Mutations in a minibinder against a bdelloid SRCR domain-containing protein

A methionine on one helix of the target, an SRCR domain-containing protein from Bdelloidea, lies between two of the three helices of a 67-residue minibinder. All structures and binding effects described here come from computation, and none has been measured.

Target sequence: MMSHSILLLSITVLLSITNTHGNQRDSGLGRMLKSIDKTCTNIHSLLTYQRKIVNITITKEAPVRIKVDMELTTPQSPTLKQHFSVEGMICHNGFDRNAAQAACRSKNKKLQMFSTNYEWEASSTDLHDKCYFEYNSDPFVVPCEFILDNFSCTSDATSLNDCTYTPLFQHQCMNDMHVGIGCA

Starting binder: MSVREQAADIIGKISAIGSIILDNKENKEMVEAFKEYLDRIVEKALPELKEDVKDFSEEVIEYIKNS

Predicted starting complex, target first:
């Protein structure tokens, strides 16, 4: 008689095996890939990119809006690099004078002020603005969201590229957790 | 643009954007924006690809919803 633990392990293994099988040939993905002589087996691997952030630029100061340029690679074509960018806001966690200073310096300006809460502009409507994702210069319009968090910069940083931060979209931020800067 | 070139372009853009939407799947407005974008891609696709692009788009959306 199989123990309860052995039976549970057997069921878990069977579910895992069945979850890894796909029929690429009978799917829209399969037919699209066949058109380019590729045989990728599932949606998960297709949606899994290695992302390398290559540039961060300031597109707005209050609240701060950034454009993050990145190179995308896939396991199937590791030498083929594709360009993608996302636009969004910075979370306030860890954001201090050094980070604000780095942001202004990247624009060849001096920091005048910064804030880590919503007191910047009571009339600001930027939280309802649209942002842009771009694939090879083809824009996709989205709501502006938080995209990076926990900036840590040295006092001599000259751009946000000189800092550390969280991986893209790895944050717990919402609503009024944005930052603002004033450069001059 | 050839059928092969368009298929590669569509696979690339849907998968790149889809990976970002997957990271943000709880954001209903962003997911709806993606669905509208996919509909435009299907509409503009070459006749030879249109049904395949439509089916692919639906599979990506279903994957995102179920992940």
């Amino acid at each position: 008689m199989m123990s309860h633990s052995i039976l549970l392990l057997s069921i878990t293994v069977l579910l895992s095996i069945t979850n890894t099988h796909g029929n690429q040939r009978d799917s829209g993905l399969g037919r699209m890939l066949k058109s380019i002589d590729k045989t990728c087996t599932n949606i998960h691997s297709l949606l899994t990119y290695q992302r390398k952030i290559v540039n961060i630029t300031i597109t707005k100061e209050a609240p701060v809006r950034i454009k993050v340029d990145m190179e995308l690679t896939t396991p199937q074509s590791p030498t083929l690099k594709q360009h993608f960018s996302v636009e969004g806001m910075i979370c306030h966690n860890g954001f201090d004078r050094n980070a604000a200073q780095a942001a202004c310096r990247s624009k060849n300006k001096k920091l005048q002020m910064f804030s880590t809460n919503y007191e910047w502009e009571a009339s600001s409507t930027d939280l309802h603005d649209k942002c842009y994702f771009e694939y090879n210069s083809d824009p996709f319009v989205v709501p502006c969201e938080f995209i990076l968090d926990n900036f840590s910069c040295t006092s001599d940083a000259t751009s946000l590229n000189d800092c550390t931060y969280t991986p893209l979209f790895q944050h717990q931020c919402m609503n009024d957790m944005h930052v603002g800067i004033g450069c001059a | 643009m050839s059928v092969r070139e368009q298929a590669a372009d569509i696979i690339g853009k849907i998968s790149a954007i889809g990976s970002i939407i997957l990271d943000n799947k709880e954001n209903k407005e962003m997911v709806e924006a993606f669905k509208e974008y996919l509909d435009r891609i299907v509409e503009k696709a070459l006749p030879e690809l249109k049904e395949d692009v439509k089916d692919f788009s639906e599979e990506v959306i279903e994957y995102i919803k179920n992940s």

That methionine, Met32, is part of a greasy helical surface of the target that includes Leu29, Ile36, Leu46 and Leu47. The binder also covers an aromatic patch formed by target Phe84, Phe133, Tyr135 and Phe140. Each variant is made from the working design, the best so far, and all mutations are in the binder.

Carrying A8S, the design is predicted to bind more strongly than the starting sequence. Serine, like the alanine before it on helix 1, only grazes target Ile36, while binder Ile21 and Ala33 lose their packing on target Phe140. These contacts do not explain the gain. The variant becomes the working design.

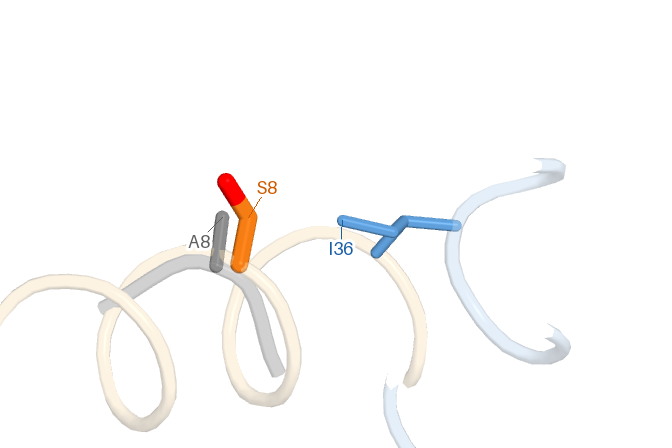
A8S beside target Ile36, with the old side chain in gray, the new one in orange and target residues in blue. Only one of the repeated predictions is pictured each time, with dashes for its possible hydrogen bonds; some don't hold up in repeat predictions, and the text doesn't count them.

Against the working design, A7G+S19D+N27A is predicted to leave a far poorer binder. Before mutation, binder Ala7 brushes target Met32, Ser19 packs on target Leu47 and Tyr49, and the loop residue Asn27 hydrogen-bonds to target Glu145. The variant cannot be placed reliably, so its contacts are unknown. A helix loosened by glycine, a charge beside a leucine and a missing hydrogen bond are all possible causes.

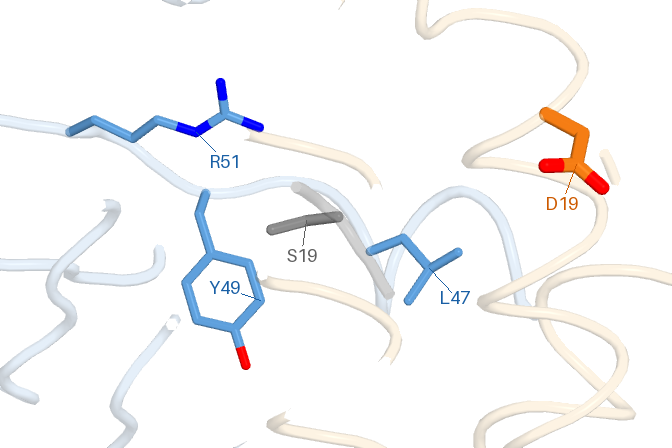
S19D near target Leu47, Tyr49 and Arg51, with the variant superposed on the earlier pose.

In silico, the affinity of L49F+F56Y+E59D is roughly on par with the working design. On helix 3, binder Phe49 reaches target Leu29, Tyr56 trades target Gly28, Leu29 and Met32 for Ile43, and the shorter Asp59 gives up glutamate's hydrogen bonds to the target backbone. The binder shifts, detaching its Arg4 from target Ile36 and Asp37. New packing may offset these losses, but the mutations are not kept.

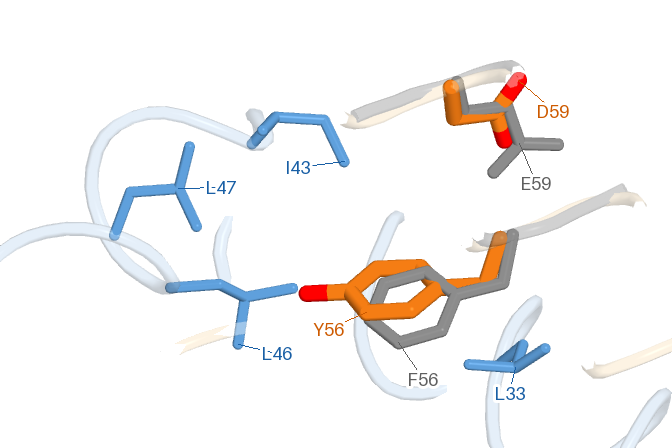
F56Y and E59D near target Leu33, Ile43, Leu46 and Leu47, with the old binder superposed on the new pose.

Following S19V, the target is expected to be bound far more weakly. Valine retains the packing of this helix 1 position on target Leu47 and Tyr49, but packs against Arg51 where the serine's backbone makes a hydrogen bond. A branched side chain may hold the helix away from a spot suited to something small and polar.

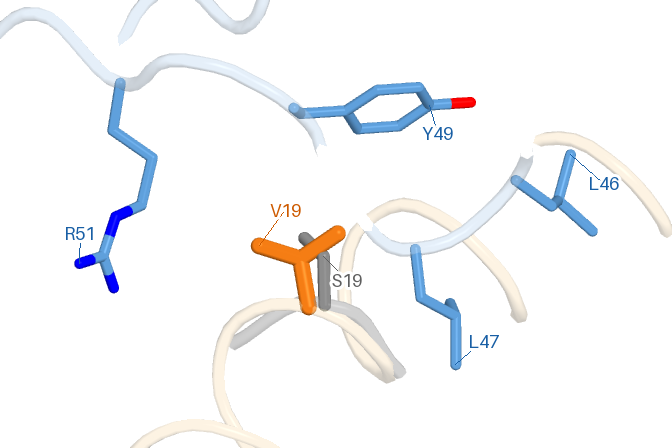
S19V among target Leu46, Leu47, Tyr49 and Arg51.

Computed affinity after R4Y+F56W+E59Y stands far below that of the working design. Binder Tyr4 loses arginine's salt bridge to target Asp37 and hydrogen bond to the Ile36 backbone. Trp56 makes only glancing contacts, and Tyr59 leaves the backbone of target Gly28 and Leu29 for Asp37. Binder Ile10 and Ile11 also release target Met32, suggesting that the three new rings together disrupt the fit to the helical surface.

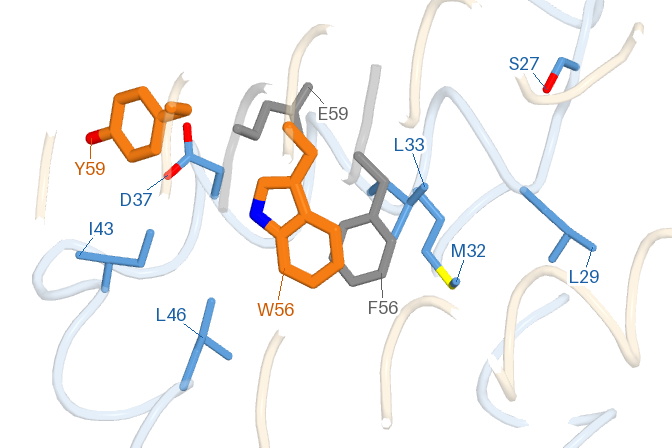
F56W and E59Y with target Leu29, Met32, Leu33, Asp37, Ile43 and Leu46.

With I14L, the design is probably a weaker binder. Either side chain on helix 1 makes only marginal contact with target Leu47, while binder Ser19 loses target Tyr49 and binder Ile20 loses target Arg51. The effect may be indirect, through the packing of the binder's own helices.

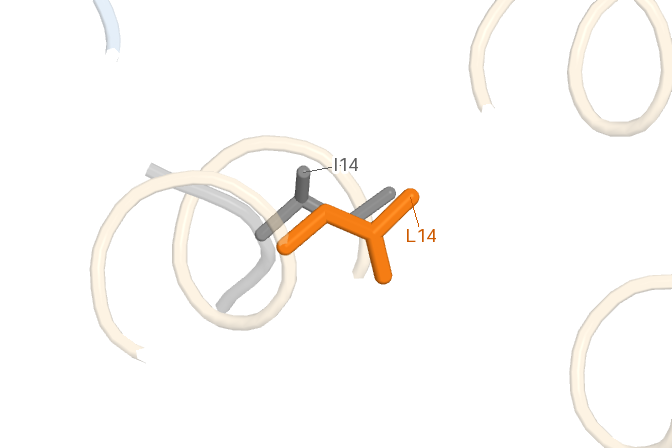
I14L, with no target residue near enough to be drawn.

A16W+I17W+A33E is predicted to give a much poorer binder than the working design. The two helix 1 tryptophans spread beyond the aromatic patch, Trp16 to target Leu72 and Gln82 and Trp17 to target Val86 and Glu134. However, position 16 loses its backbone hydrogen bond to target Tyr49, binder Ile20 leaves target Phe84, and Glu33 on helix 2 puts a charge against target Val142. Crowding or that charge may outweigh the broader contact.

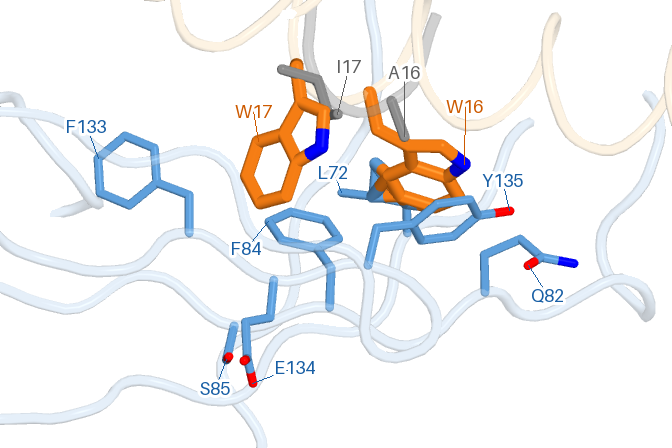
A16W and I17W against target Leu72, Gln82, Phe84, Phe133 and Tyr135.

The modelled affinity of S8E+A16V+E58D declines relative to the working design. Binder Val16 adds packing on target Leu72 and Phe84, and position 58 on helix 3 has no lasting target contact either way. Glu8 presses on target Ile36, while binder Ile11 loses that residue and binder Arg4 loses its salt bridge to target Asp37. A carboxylate beside this hydrophobic and acidic pair is a plausible liability, though it is not tested alone.

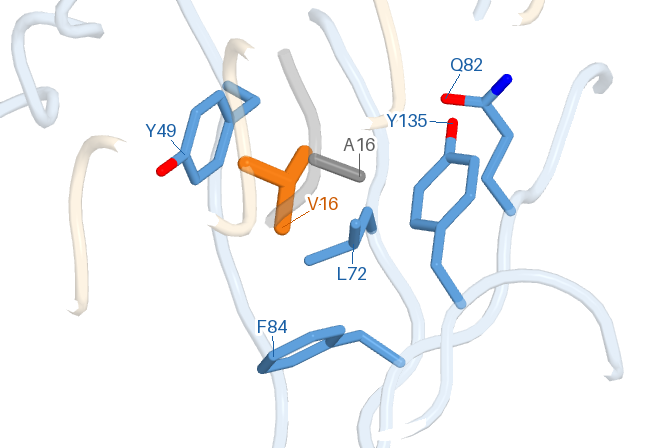
A16V with target Tyr49, Leu72, Gln82, Phe84 and Tyr135.

Following V3E+A16V+E36R, the target is predicted to be bound more tightly. Binder Val16 gives up alanine's backbone hydrogen bond to target Tyr49 but packs on Phe84 and Phe133 as well as Tyr135, a reasonable match of a compact hydrophobe to aromatic rings. Position 3 stays off the target, and Arg36 on helix 2 skims target Phe140. Since A16V also appears in the preceding variant, the accompanying mutations evidently matter. All three are carried forward.

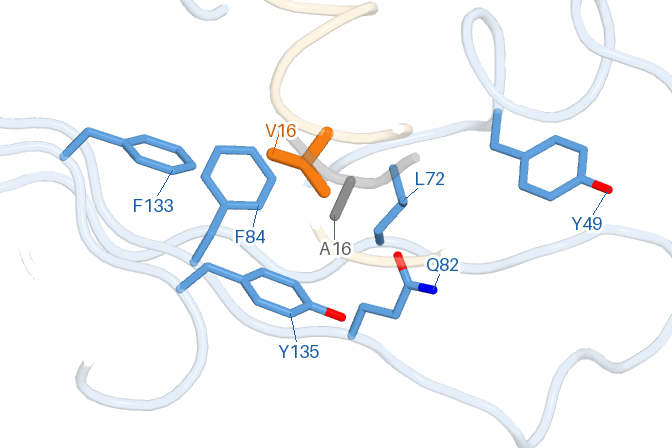
A16V facing target Tyr49, Phe84, Phe133 and Tyr135.

Predicted affinity after D23N+R36E+I64L falls below that of the working design. Asn23 on helix 1 replaces a salt bridge to target Arg51 with a neutral hydrogen bond and no longer packs on target Phe169. Binder Glu36 loses its light touch on target Phe140, and Leu64 on helix 3 lacks isoleucine's packing on target Leu47. Any of these losses could contribute.

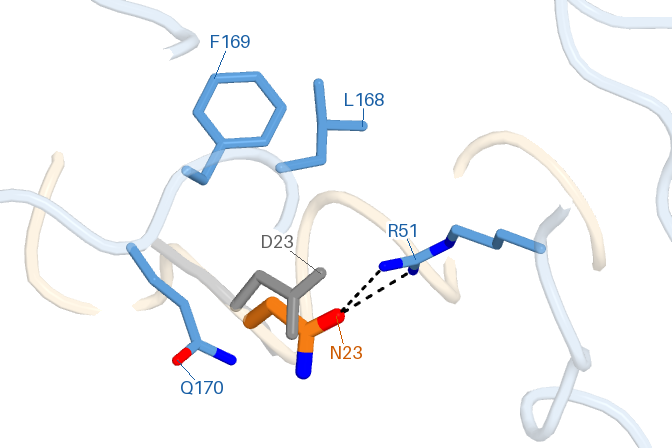
D23N near target Arg51, Leu168 and Phe169.

Carrying F56L, the binder probably holds the target about as well as the working design does. Leucine on helix 3 keeps the packing on target Gly28, Leu29 and Met32 and gives up Leu46, so an aromatic ring seems dispensable here. Phenylalanine is retained.

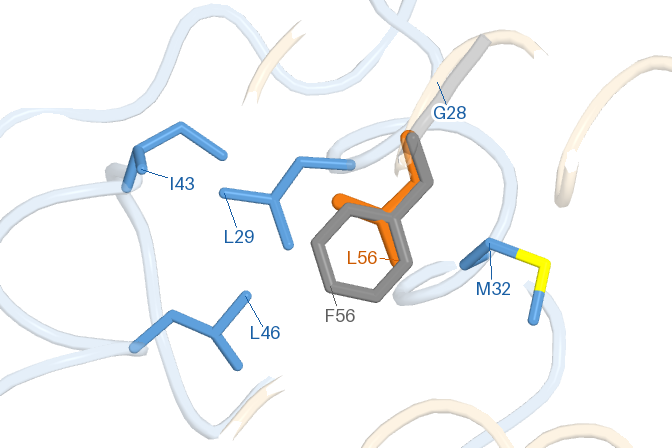
F56L among target Gly28, Leu29, Met32, Ile43 and Leu46.

L22F is predicted to leave binding essentially unchanged. Leu22 on binder helix 1 just brushes target Leu47, and phenylalanine finds no steady partner, as might be expected at the rim of an interface. The mutation is not adopted.

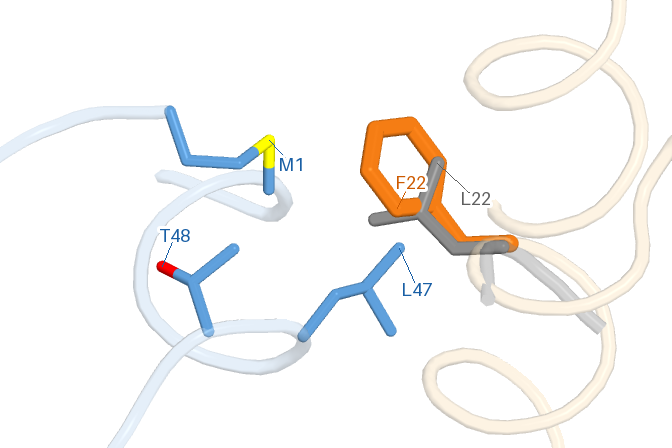
L22F near target Met1, Leu47 and Thr48.

In silico, M30T+D52Q+D55L loses affinity relative to the working design. On helix 2, the short Thr30 largely forfeits methionine's packing on target Pro143, Glu145 and Phe169. On helix 3, Gln52 and Leu55 remove both aspartate salt bridges to target Arg31. Binder Glu51 forms a substitute, which apparently does not make up for the combined losses.

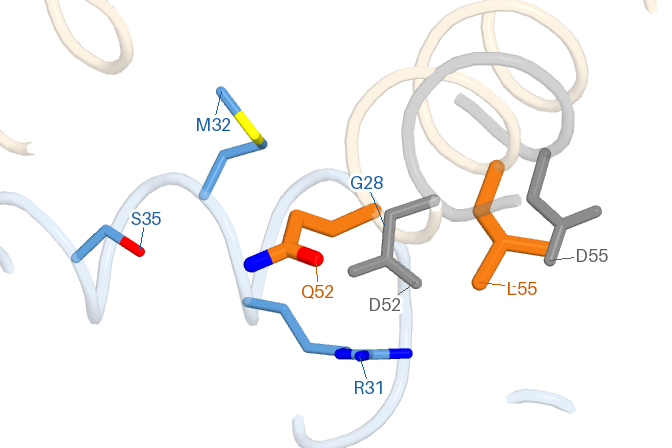
D52Q and D55L beside target Gly28, Arg31, Met32 and Ser35.

Following I17A+D23E+D55E, the target is expected to be bound better than by the working design. Binder Ala17 sits on target Phe84 and Phe140 in place of Phe133, and neighbouring Val16 gains target Tyr49 and Gln82. Binder Glu23 and Glu55 preserve the salt bridges to target Arg51 and Arg31, respectively, and Glu55 adds packing on target Gly28. A closer seating of helix 1 and longer acidic side chains may each help. The set is carried forward.

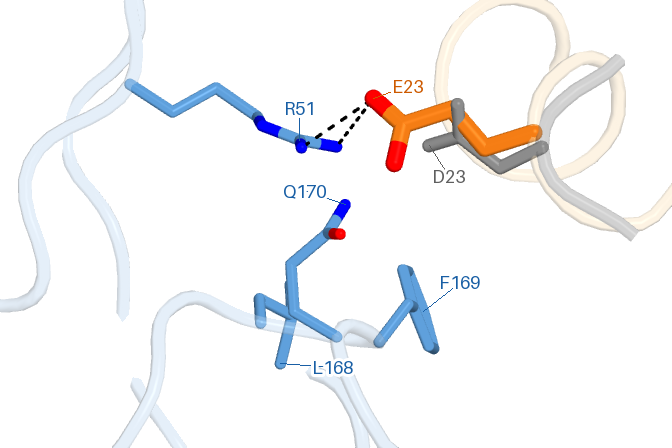
D23E with target Arg51, Leu168 and Phe169.

Computed affinity after R4K+F34H+F56W lies far below that of the working design. His34 on binder helix 2 gains a hydrogen bond to target Tyr135, but Lys4 loses arginine's hold on target Ile36 and Asp37, and Trp56 leaves target Gly28, Met32 and Leu46 as the binder shifts. Both variants that replace Arg4 also contain Trp56, so the two effects cannot be separated.

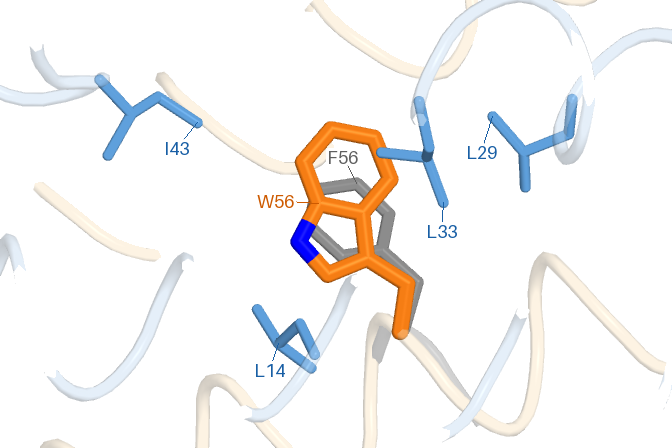
F56W near target Leu14, Leu29, Leu33 and Ile43, with the old binder superposed on the new pose.

The best design overall combines V3E+A8S+A16V+I17A+D23E+E36R+D55E. It is predicted to bind far better than the starting sequence, and its interface is modelled with confidence.

Final binder: MSEREQASDIIGKISVAGSIILENKENKEMVEAFKRYLDRIVEKALPELKEDVKEFSEEVIEYIKNS

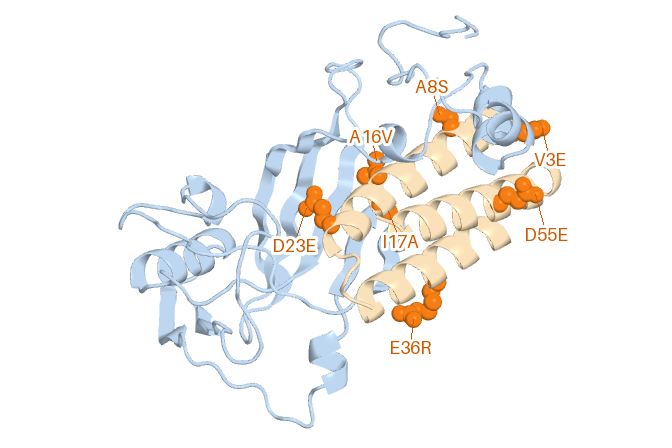
The final complex, with the target in pale blue, the binder in pale orange and side chains that differ from the start as orange spheres.

For this target, the predictions favor hydrophobic packing bordered by matched charges. Binder Ile10, Ile11, Val53 and a phenylalanine or leucine at 56 surround target Met32, while binder Tyr63 covers target Ile43, His44 and Leu47. The aromatic patch takes compact Val16 and Ala17 from the binder, supported by Ile20 and Met30. Acidic residues are preferred at binder position 23, opposite target Arg51, and at 52 and 55, opposite target Arg31. Binder Arg4 pairs with target Asp37, and binder Lys13 and Arg40 with target Asp138. Serine is favored at binder positions 8 and 19, and isoleucine at 14. The clearest single mutations to avoid are S19V and, less severely, I14L. On the evidence of combined mutations only, the predictions also discourage tryptophan at 16, 17 or 56, replacing Arg4, and neutralizing the acids that face the target's arginines.